Mutational analysis of a minibinder against a Dyadobacter psychrotolerans PAS domain

The target was a PAS domain S-box protein from Dyadobacter psychrotolerans, possibly a single domain of the full protein. Its binding site ran along the helices near the N-terminus and onto the neighbouring strands. The binder was a helical minibinder of 92 residues. All structures and binding outcomes described here were computed, not measured.

Target sequence: MLGQATDLLDKRIHEIVIETLAEKDIKVIRFNKMVNEIEDYAILLLDREGNIENWNKGAQTLKGYQASEIIGKNFSVFYTPEDLAHDLPARLIQQATANGAAKSQGWRIRKDGSRFWGSILITAIHNQGDEVIGFTKVTRLLEPELQLN

Starting binder sequence: NKNKGKSKKDIILDYLVNGGKKEGIISILASGVPIQEIAEAIYEYLKKRIEEGDEEEAEEIIEEGKKMVKIVEEAVDILDEIADRIREIQSQ

Predicted complex (target, then binder):
Amino acid sequence: MLGQATDLLDKRIHEIVIETLAEKDIKVIRFNKMVNEIEDYAILLLDREGNIENWNKGAQTLKGYQASEIIGKNFSVFYTPEDLAHDLPARLIQQATANGAAKSQGWRIRKDGSRFWGSILITAIHNQGDEVIGFTKVTRLLEPELQLN
Amino acid sequence: NKNKGKSKKDIILDYLVNGGKKEGIISILASGVPIQEIAEAIYEYLKKRIEEGDEEEAEEIIEEGKKMVKIVEEAVDILDEIADRIREIQSQ
Repeated sequence: MLGQATDLLDKRIHEIVIETLAEKDIKVIRFNKMVNEIEDYAILLLDREGNIENWNKGAQTLKGYQASEIIGKNFSVFYTPEDLAHDLPARLIQQATANGAAKSQGWRIRKDGSRFWGSILITAIHNQGDEVIGFTKVTRLLEPELQLN
Repeated sequence: NKNKGKSKKDIILDYLVNGGKKEGIISILASGVPIQEIAEAIYEYLKKRIEEGDEEEAEEIIEEGKKMVKIVEEAVDILDEIADRIREIQSQ
């Protein structure tokens, strides 16, 4: 009797967990395949305060940090002193929180101190209660003719 | 170091058991950990709860499993939304 009840409960938990999440596999594979194929984009996940939670190959190529050096740091480390003095990272987070997203173009700083002109999109991530729990940040290097103007 | 000496499964469960931390699951999935490893961690945890509990805990164990799965599903949906945004940028 107990063995039969435990077997039924085990089977139900297997359905709820293993089978349900197996159906989500395609979305996770699609995300990771896309991120790995797109080396021109730095793709970051940020917590609510802008601290870095992941680091793709595009980010390493564009910005020069390895994941072990940068995970847990704040994304403001990429900004120029002038933009920091104007609170640009905080203002972009506020804009993304208020509007769902924030777009910007500007100078960012690599690990070696060199600068690049980038197009930046920050998108707010919400829970089911409509609370912001973090952000995505996508950065792309812009072509030189855009920088000349 | 909070994760020093912990297995991957223990780290996953830390994010799920104590009220759920969706951003932690998002980070794990985005680093390339297969969703199957998360599913196996949850399943093994709940199996252990079944083996150690009694019949009166059955519904509680099921509800705990549903809550943990829901957190992971929401994390996956966020990753899928991010993928859509990236695709939009590429097509422009």

In the starting model, binder helices 3 and 4 lay along the target's helical stretch from Leu9 to Met34, while helix 2 approached target Glu53 and Asn54. Each trial mutated the best binder so far, called the working design, and was compared with it.

The first trial combined Ala83Phe and Arg87Asn in helix 4, where both original residues touched target Met34. Predicted engagement of the target persisted essentially unchanged. Phe83 reached target Arg30, Phe31 and Met34, whereas Asn87 only grazed Met34, so a gain and a loss may have cancelled.

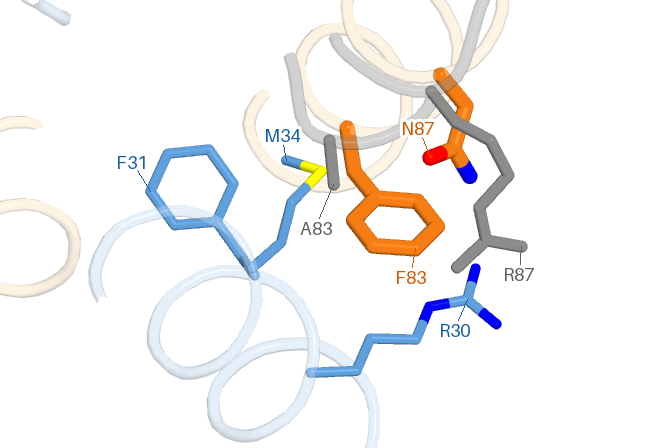
Ala83Phe and Arg87Asn near target Arg30, Phe31 and Met34, with old side chains gray, new ones orange and target residues blue. Only one of the repeated predictions is pictured each time, with dashes for its possible hydrogen bonds; some don't hold up in repeat predictions, and the text doesn't count them.

Leu46Ile and Ile82Val altered residues resting on target Ile13 (from helix 3) and on target Phe31 and Thr136 (from helix 4), respectively. The binder's modelled hold was about the same. Ile46 retained Ile13, and Val82 added target Leu45 and Ile125 to its partners. Both mutations preserved hydrophobic character, which probably explained the tolerance.

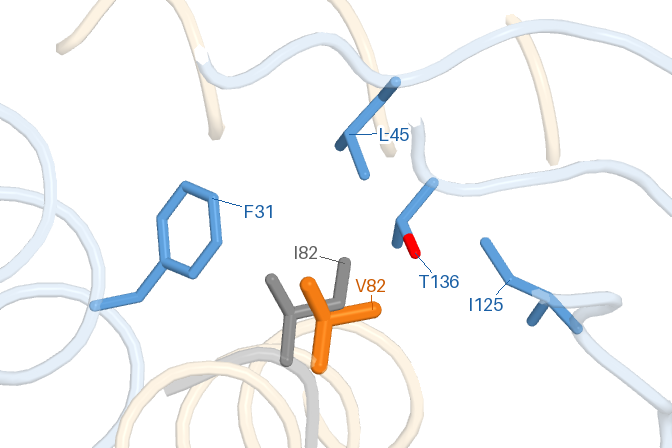
Ile82Val with target Phe31, Leu45, Ile125 and Thr136.

Ile26Val shortened a helix 2 residue that brushed target Leu45, and Lys70Leu replaced a helix 4 residue with no persistent target contact. With these mutations, predicted binding stayed put. Val26 remained marginal and Leu70 found no partner, suggesting that neither position contributed much.

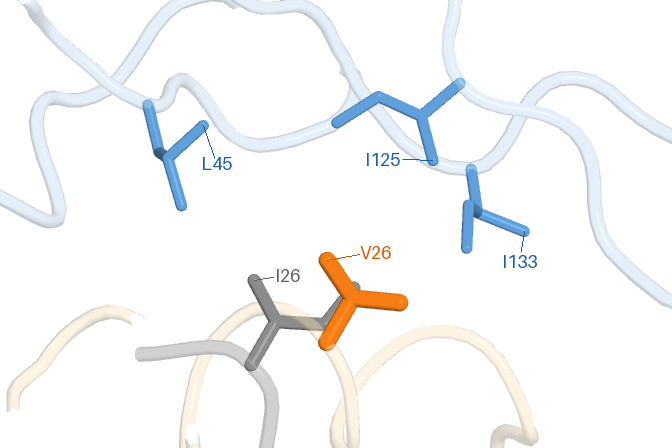
Ile26Val with target Leu45, Ile125 and Ile133.

Glu23Lys in helix 2 was paired with Glu74Asp in helix 4. Glu23 had only skimmed target Glu53 and Ile133, and Glu74 had no lasting contact. Computed engagement remained at its previous level. Lys23 lay against target Asp47 but formed no salt bridge, and Asp74 stayed clear of the target.

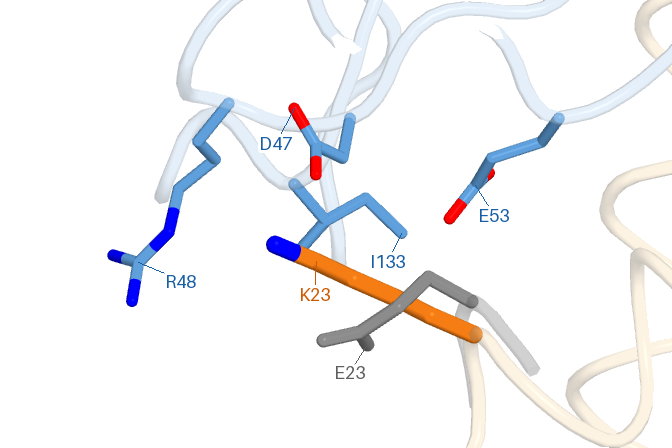
Glu23Lys with target Asp47, Arg48, Glu53 and Ile133.

Lys66Leu and Val72Leu both fell in helix 4. Lys66 had rested on target Ile16, close to the like charge of target Arg12, and Val72 had touched target Leu21. The variant's predicted hold was weaker. The leucines kept Ile16 and Leu21 and the repulsion disappeared, but binder Leu29 lost target Val28 and Asn32, and binder Ala39 lost target Ile18. Extra bulk at position 72 might have shifted the helices, although neither mutation was tested separately.

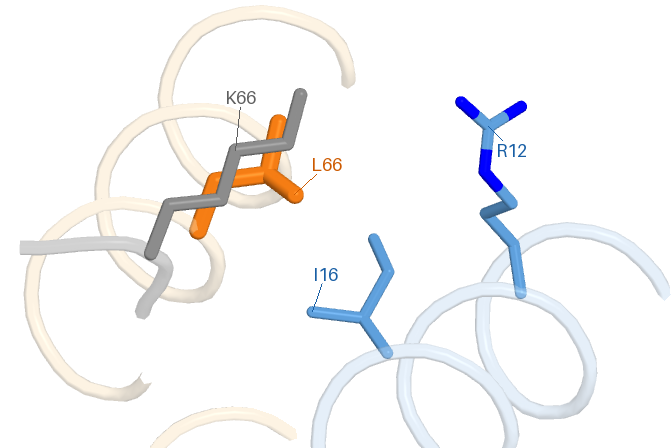
Lys66Leu with target Arg12 and Ile16.

Glu23Lys was then tested alone, again replacing the glutamate at the fringe of target Glu53 and Ile133. Binding was predicted to stay much as it was. Lys23 made only glancing contact with target Asp47 and Glu53, so a positive charge near these acids apparently offered little.

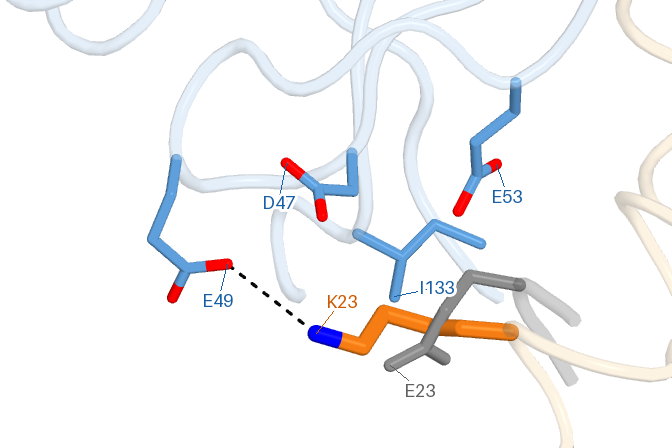
Glu23Lys with target Asp47, Glu49, Glu53 and Ile133.

Ile62His changed a helix 4 residue lying against target Leu9 and Arg12, and Glu74Gln neutralized the uninvolved Glu74. Modelled engagement showed no clear change. His62 hydrogen-bonded to Arg12 and touched target Ile16 instead of Leu9, while Gln74 just reached target Gln128. The polar contact may have compensated for the lost hydrophobic one.

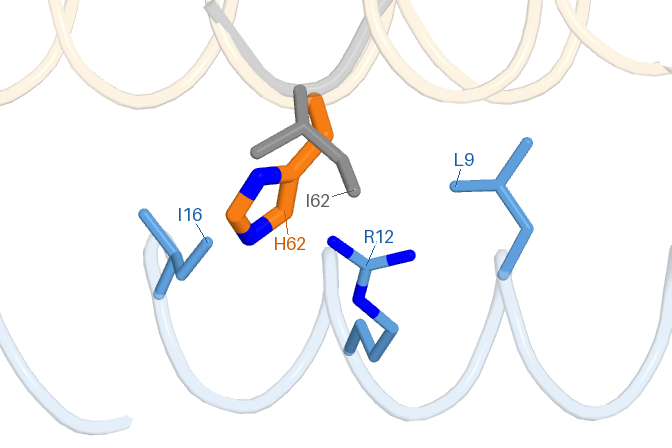
Ile62His with target Leu9, Arg12 and Ile16.

Ser27Ala and Ser31Asn were introduced together in helix 2. Ser27 had hydrogen-bonded to the backbone of target Glu53, and Ser31 had no stable partner. The binder's predicted hold became much stronger, and this variant became the working design. Ala27 still touched Glu53, while Asn31 took over the backbone hydrogen bond and lay against target Asn54. Binder Asp84 also paired with target Arg30, as it had in some neutral variants. The longer amide plausibly anchored helix 2 better, and alanine favors helices, but the individual contributions were not separated.

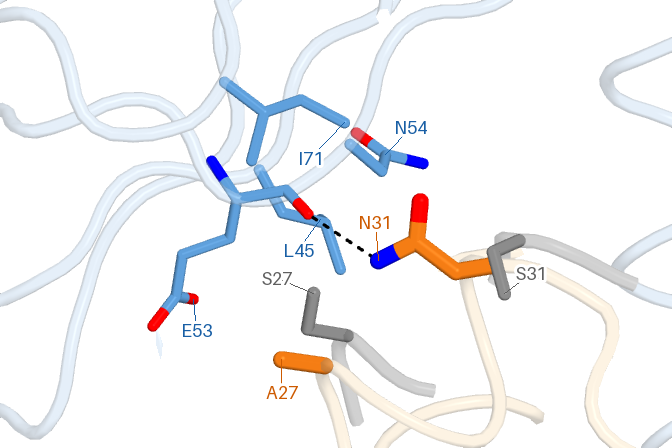
Ser31Asn and Ser27Ala with target Leu45, Glu53, Asn54 and Ile71.

Ala83Val enlarged a helix 4 residue that now sat against target Phe31 and Met34. With this single mutation, predicted binding went down. Val83 kept the same partners, so the contacts did not explain the decline. Because phenylalanine had been tolerated here, albeit in a double mutant of the starting design, branching close to the helix backbone was a likelier cause than size.

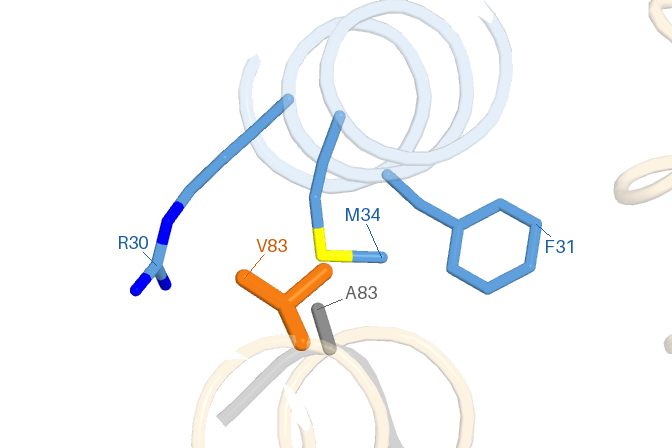
Ala83Val with target Arg30, Phe31 and Met34.

Ile35Leu reshaped a helix 3 residue contacting target Leu21, Lys24 and Asp25, and Arg85Leu replaced a helix 4 residue contacting target Thr123. Computed engagement waned sharply. Leu35 exchanged Asp25 for target Val28, and Leu85 lost steady contact with the target. Binder Ala39 and Ile89 also separated from target Ile18 and Leu121, respectively. Either mutation could have disturbed the seating of the helices.

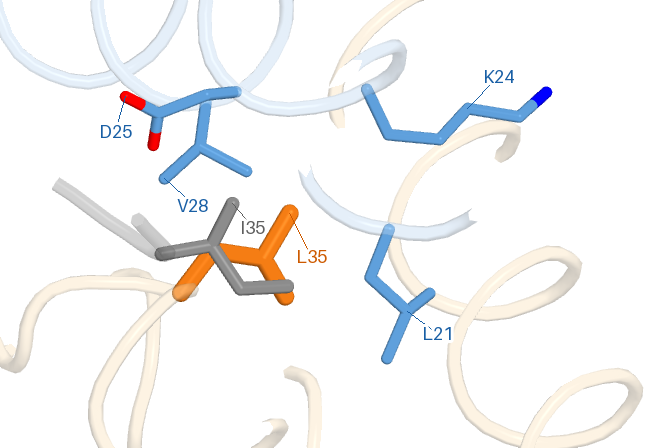
Ile35Leu with target Leu21, Lys24, Asp25 and Val28.

Ala30Tyr in helix 2 was combined with Arg85His. Ala30 had nestled against target Phe31 and Asn54, and Arg85 against target Thr123. The modelled hold was weaker. Tyr30 added target Leu45 and a backbone hydrogen bond to Asn54, and His85 retained Thr123. However, salt bridges from binder Asp77 to target Lys24, and from binder Asp80 and Asp84 to target Arg30, were lost. The ring may have displaced helix 4, though the loss of arginine could also have mattered.

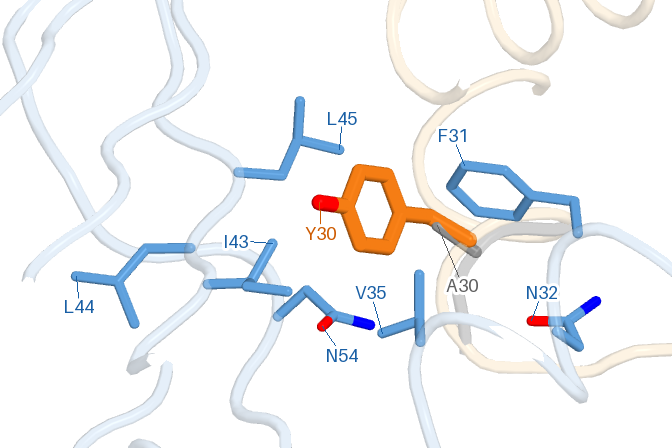
Ala30Tyr with target Phe31, Asn32, Val35, Ile43, Leu45 and Asn54.

Asn31Phe replaced the residue bonded to the target Glu53 backbone, and Ala83Ile the one beside target Phe31 and Met34. Predicted binding dropped steeply. Phe31 of the binder made no sustained contact, and binder Ala27 left Glu53, while Ile83 kept the alanine's partners. Phenylalanine cannot supply the side-chain hydrogen bond, and isoleucine branches like valine, so both mutations probably contributed.

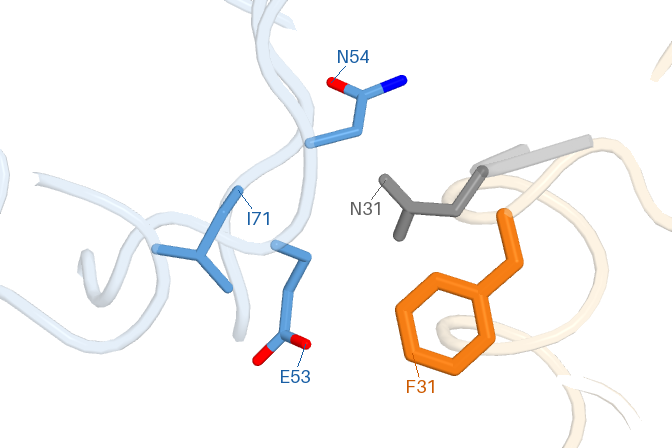
Asn31Phe with target Glu53, Asn54 and Ile71.

Leu29Arg and Ile82Asp placed charges at hydrophobic positions. Leu29 had touched target Val28 and made a backbone hydrogen bond to target Asn32, while Ile82 had contacted target Phe31, Ile125 and Thr136. Engagement was predicted to fall markedly. Both new residues hydrogen-bonded to Thr136, with Arg29 lying against target Leu45 and Ile125, and binder Ala27 and Ala30 lost their target partners. These bonds probably could not repay the cost of burying charges on a largely nonpolar surface.

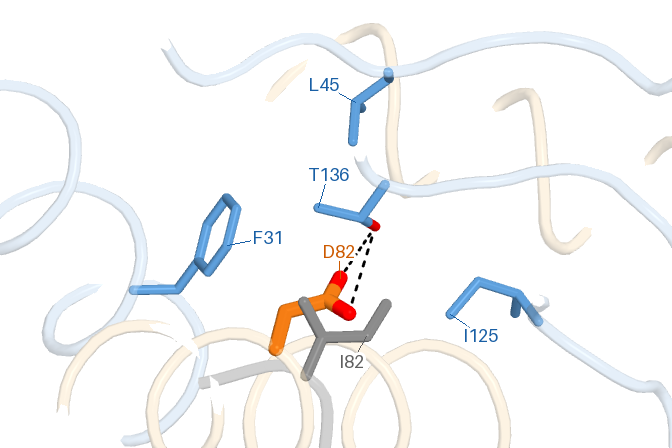
Ile82Asp with target Phe31, Leu45, Ile125 and Thr136.

Ile82Val alone trimmed the side chain that met target Phe31, Ile125 and Thr136. The computed hold was about the same. Val82 gave up Ile125 but kept the others, consistent with the earlier tolerance of a smaller hydrophobic residue here.

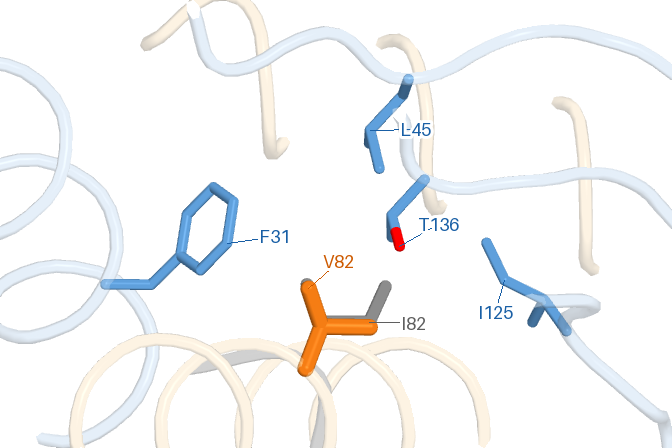
Ile82Val with target Phe31, Leu45, Ile125 and Thr136.

Glu23Phe replaced a glutamate that, in the working design, formed a salt bridge with target Arg48. Predicted binding went up, and the mutation was carried forward. Phe23 spread across target Leu46, Asp47, Glu53, Ile133 and Gly134, and binder Ala30 gained a backbone hydrogen bond to target Asn36, although some contacts elsewhere lapsed. Covering this patch with a flat ring was apparently worth more than the salt bridge, whereas a flexible lysine had brought no benefit.

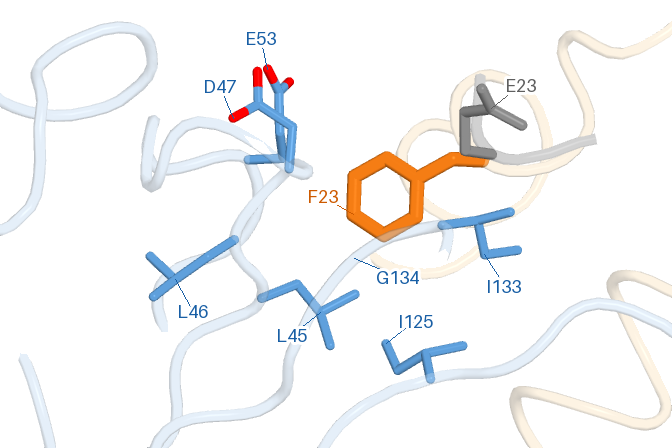
Glu23Phe with target Leu45, Leu46, Asp47, Glu53, Ile125, Ile133 and Gly134.

Tyr43Phe removed the hydroxyl from a helix 3 residue that hydrogen-bonded to target Asp10 and rested on target Ile13, His14 and Ile18. Modelled engagement persisted largely unchanged. Phe43 lost Asp10 but retained the rest, suggesting that the hydroxyl was dispensable.

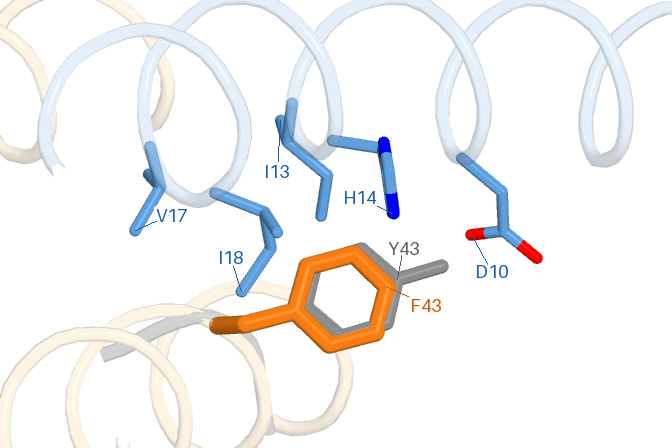
Tyr43Phe with target Asp10, Ile13, His14, Val17 and Ile18.

Lys22Leu replaced a helix 2 residue hydrogen-bonded to target Asn127. The binder's expected hold did not change appreciably. Leu22 lay against Asn127 and target Ile133, apparently an even trade of a polar contact for nonpolar packing.

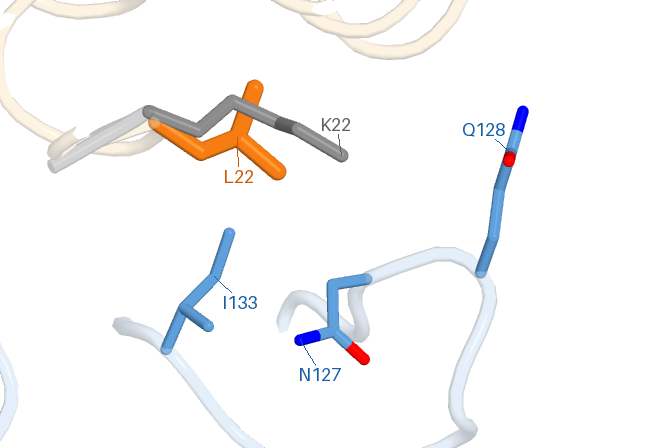
Lys22Leu with target Asn127, Gln128 and Ile133.

Phe23Trp enlarged the ring covering target Leu46, Asp47, Glu53, Ile133 and Gly134. Predicted binding stayed level. Trp23 additionally reached target Leu45 and Ile125 and hydrogen-bonded to Glu53, but the bond from binder Ala30 to target Asn36 disappeared. Phenylalanine may already have captured most of the available benefit.

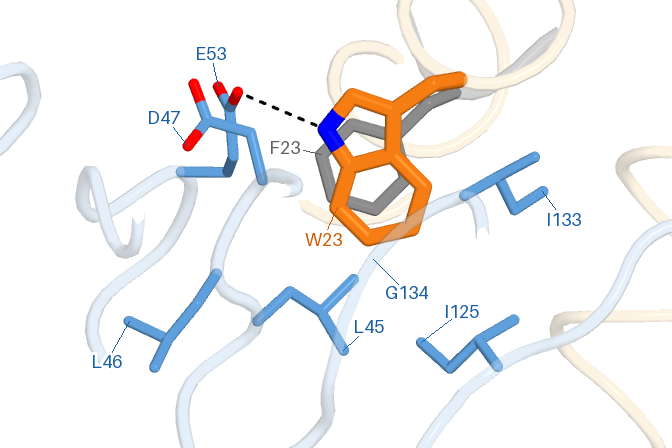
Phe23Trp with target Leu45, Leu46, Asp47, Glu53, Ile125, Ile133 and Gly134.

The best design overall carried Glu23Phe, Ser27Ala and Ser31Asn, all in helix 2. It was predicted to bind far better than the starting design, and its interface was modelled with confidence.

Final binder sequence: NKNKGKSKKDIILDYLVNGGKKFGIIAILANGVPIQEIAEAIYEYLKKRIEEGDEEEAEEIIEEGKKMVKIVEEAVDILDEIADRIREIQSQ

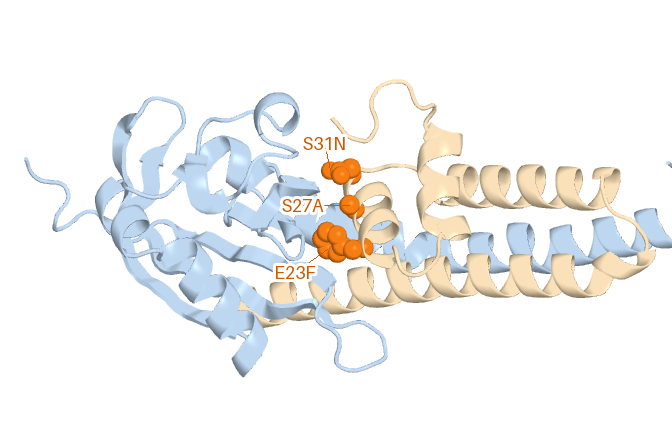
The final complex, with the target pale blue, the binder pale orange and side chains differing from the start as orange spheres.

Overall, the predictions favored a binder that gripped the target's helices and secured helix 2 against the adjacent strands. Binder Ile35, Ala39, Ile42, Tyr43, Leu46, Ile50 and Val69 covered the nonpolar stripe formed by target Leu9, Ile13, Ile16, Val17, Ile18 and Leu21. Binder Ala30, Leu79 and Ile82 surrounded target Phe31, and binder Asp77, Asp80 and Asp84 complemented target Lys24, Lys27 and Arg30. Many of these positions were never varied, so their roles rested on the modelled contacts alone.

On the binder, the predictions favored an aromatic ring at position 23 and asparagine at 31, paired with alanine at 27, to bond to the target Glu53 backbone. Either ring tested sufficed at position 43, and either isoleucine or valine at 82. They disfavored valine at position 83. Less certainly, because the mutations came in pairs, they also disfavored isoleucine at 83, charges at 29 and 82, large rings at 30 and 31, leucine at 35, 66 or 72, and replacement of Arg85.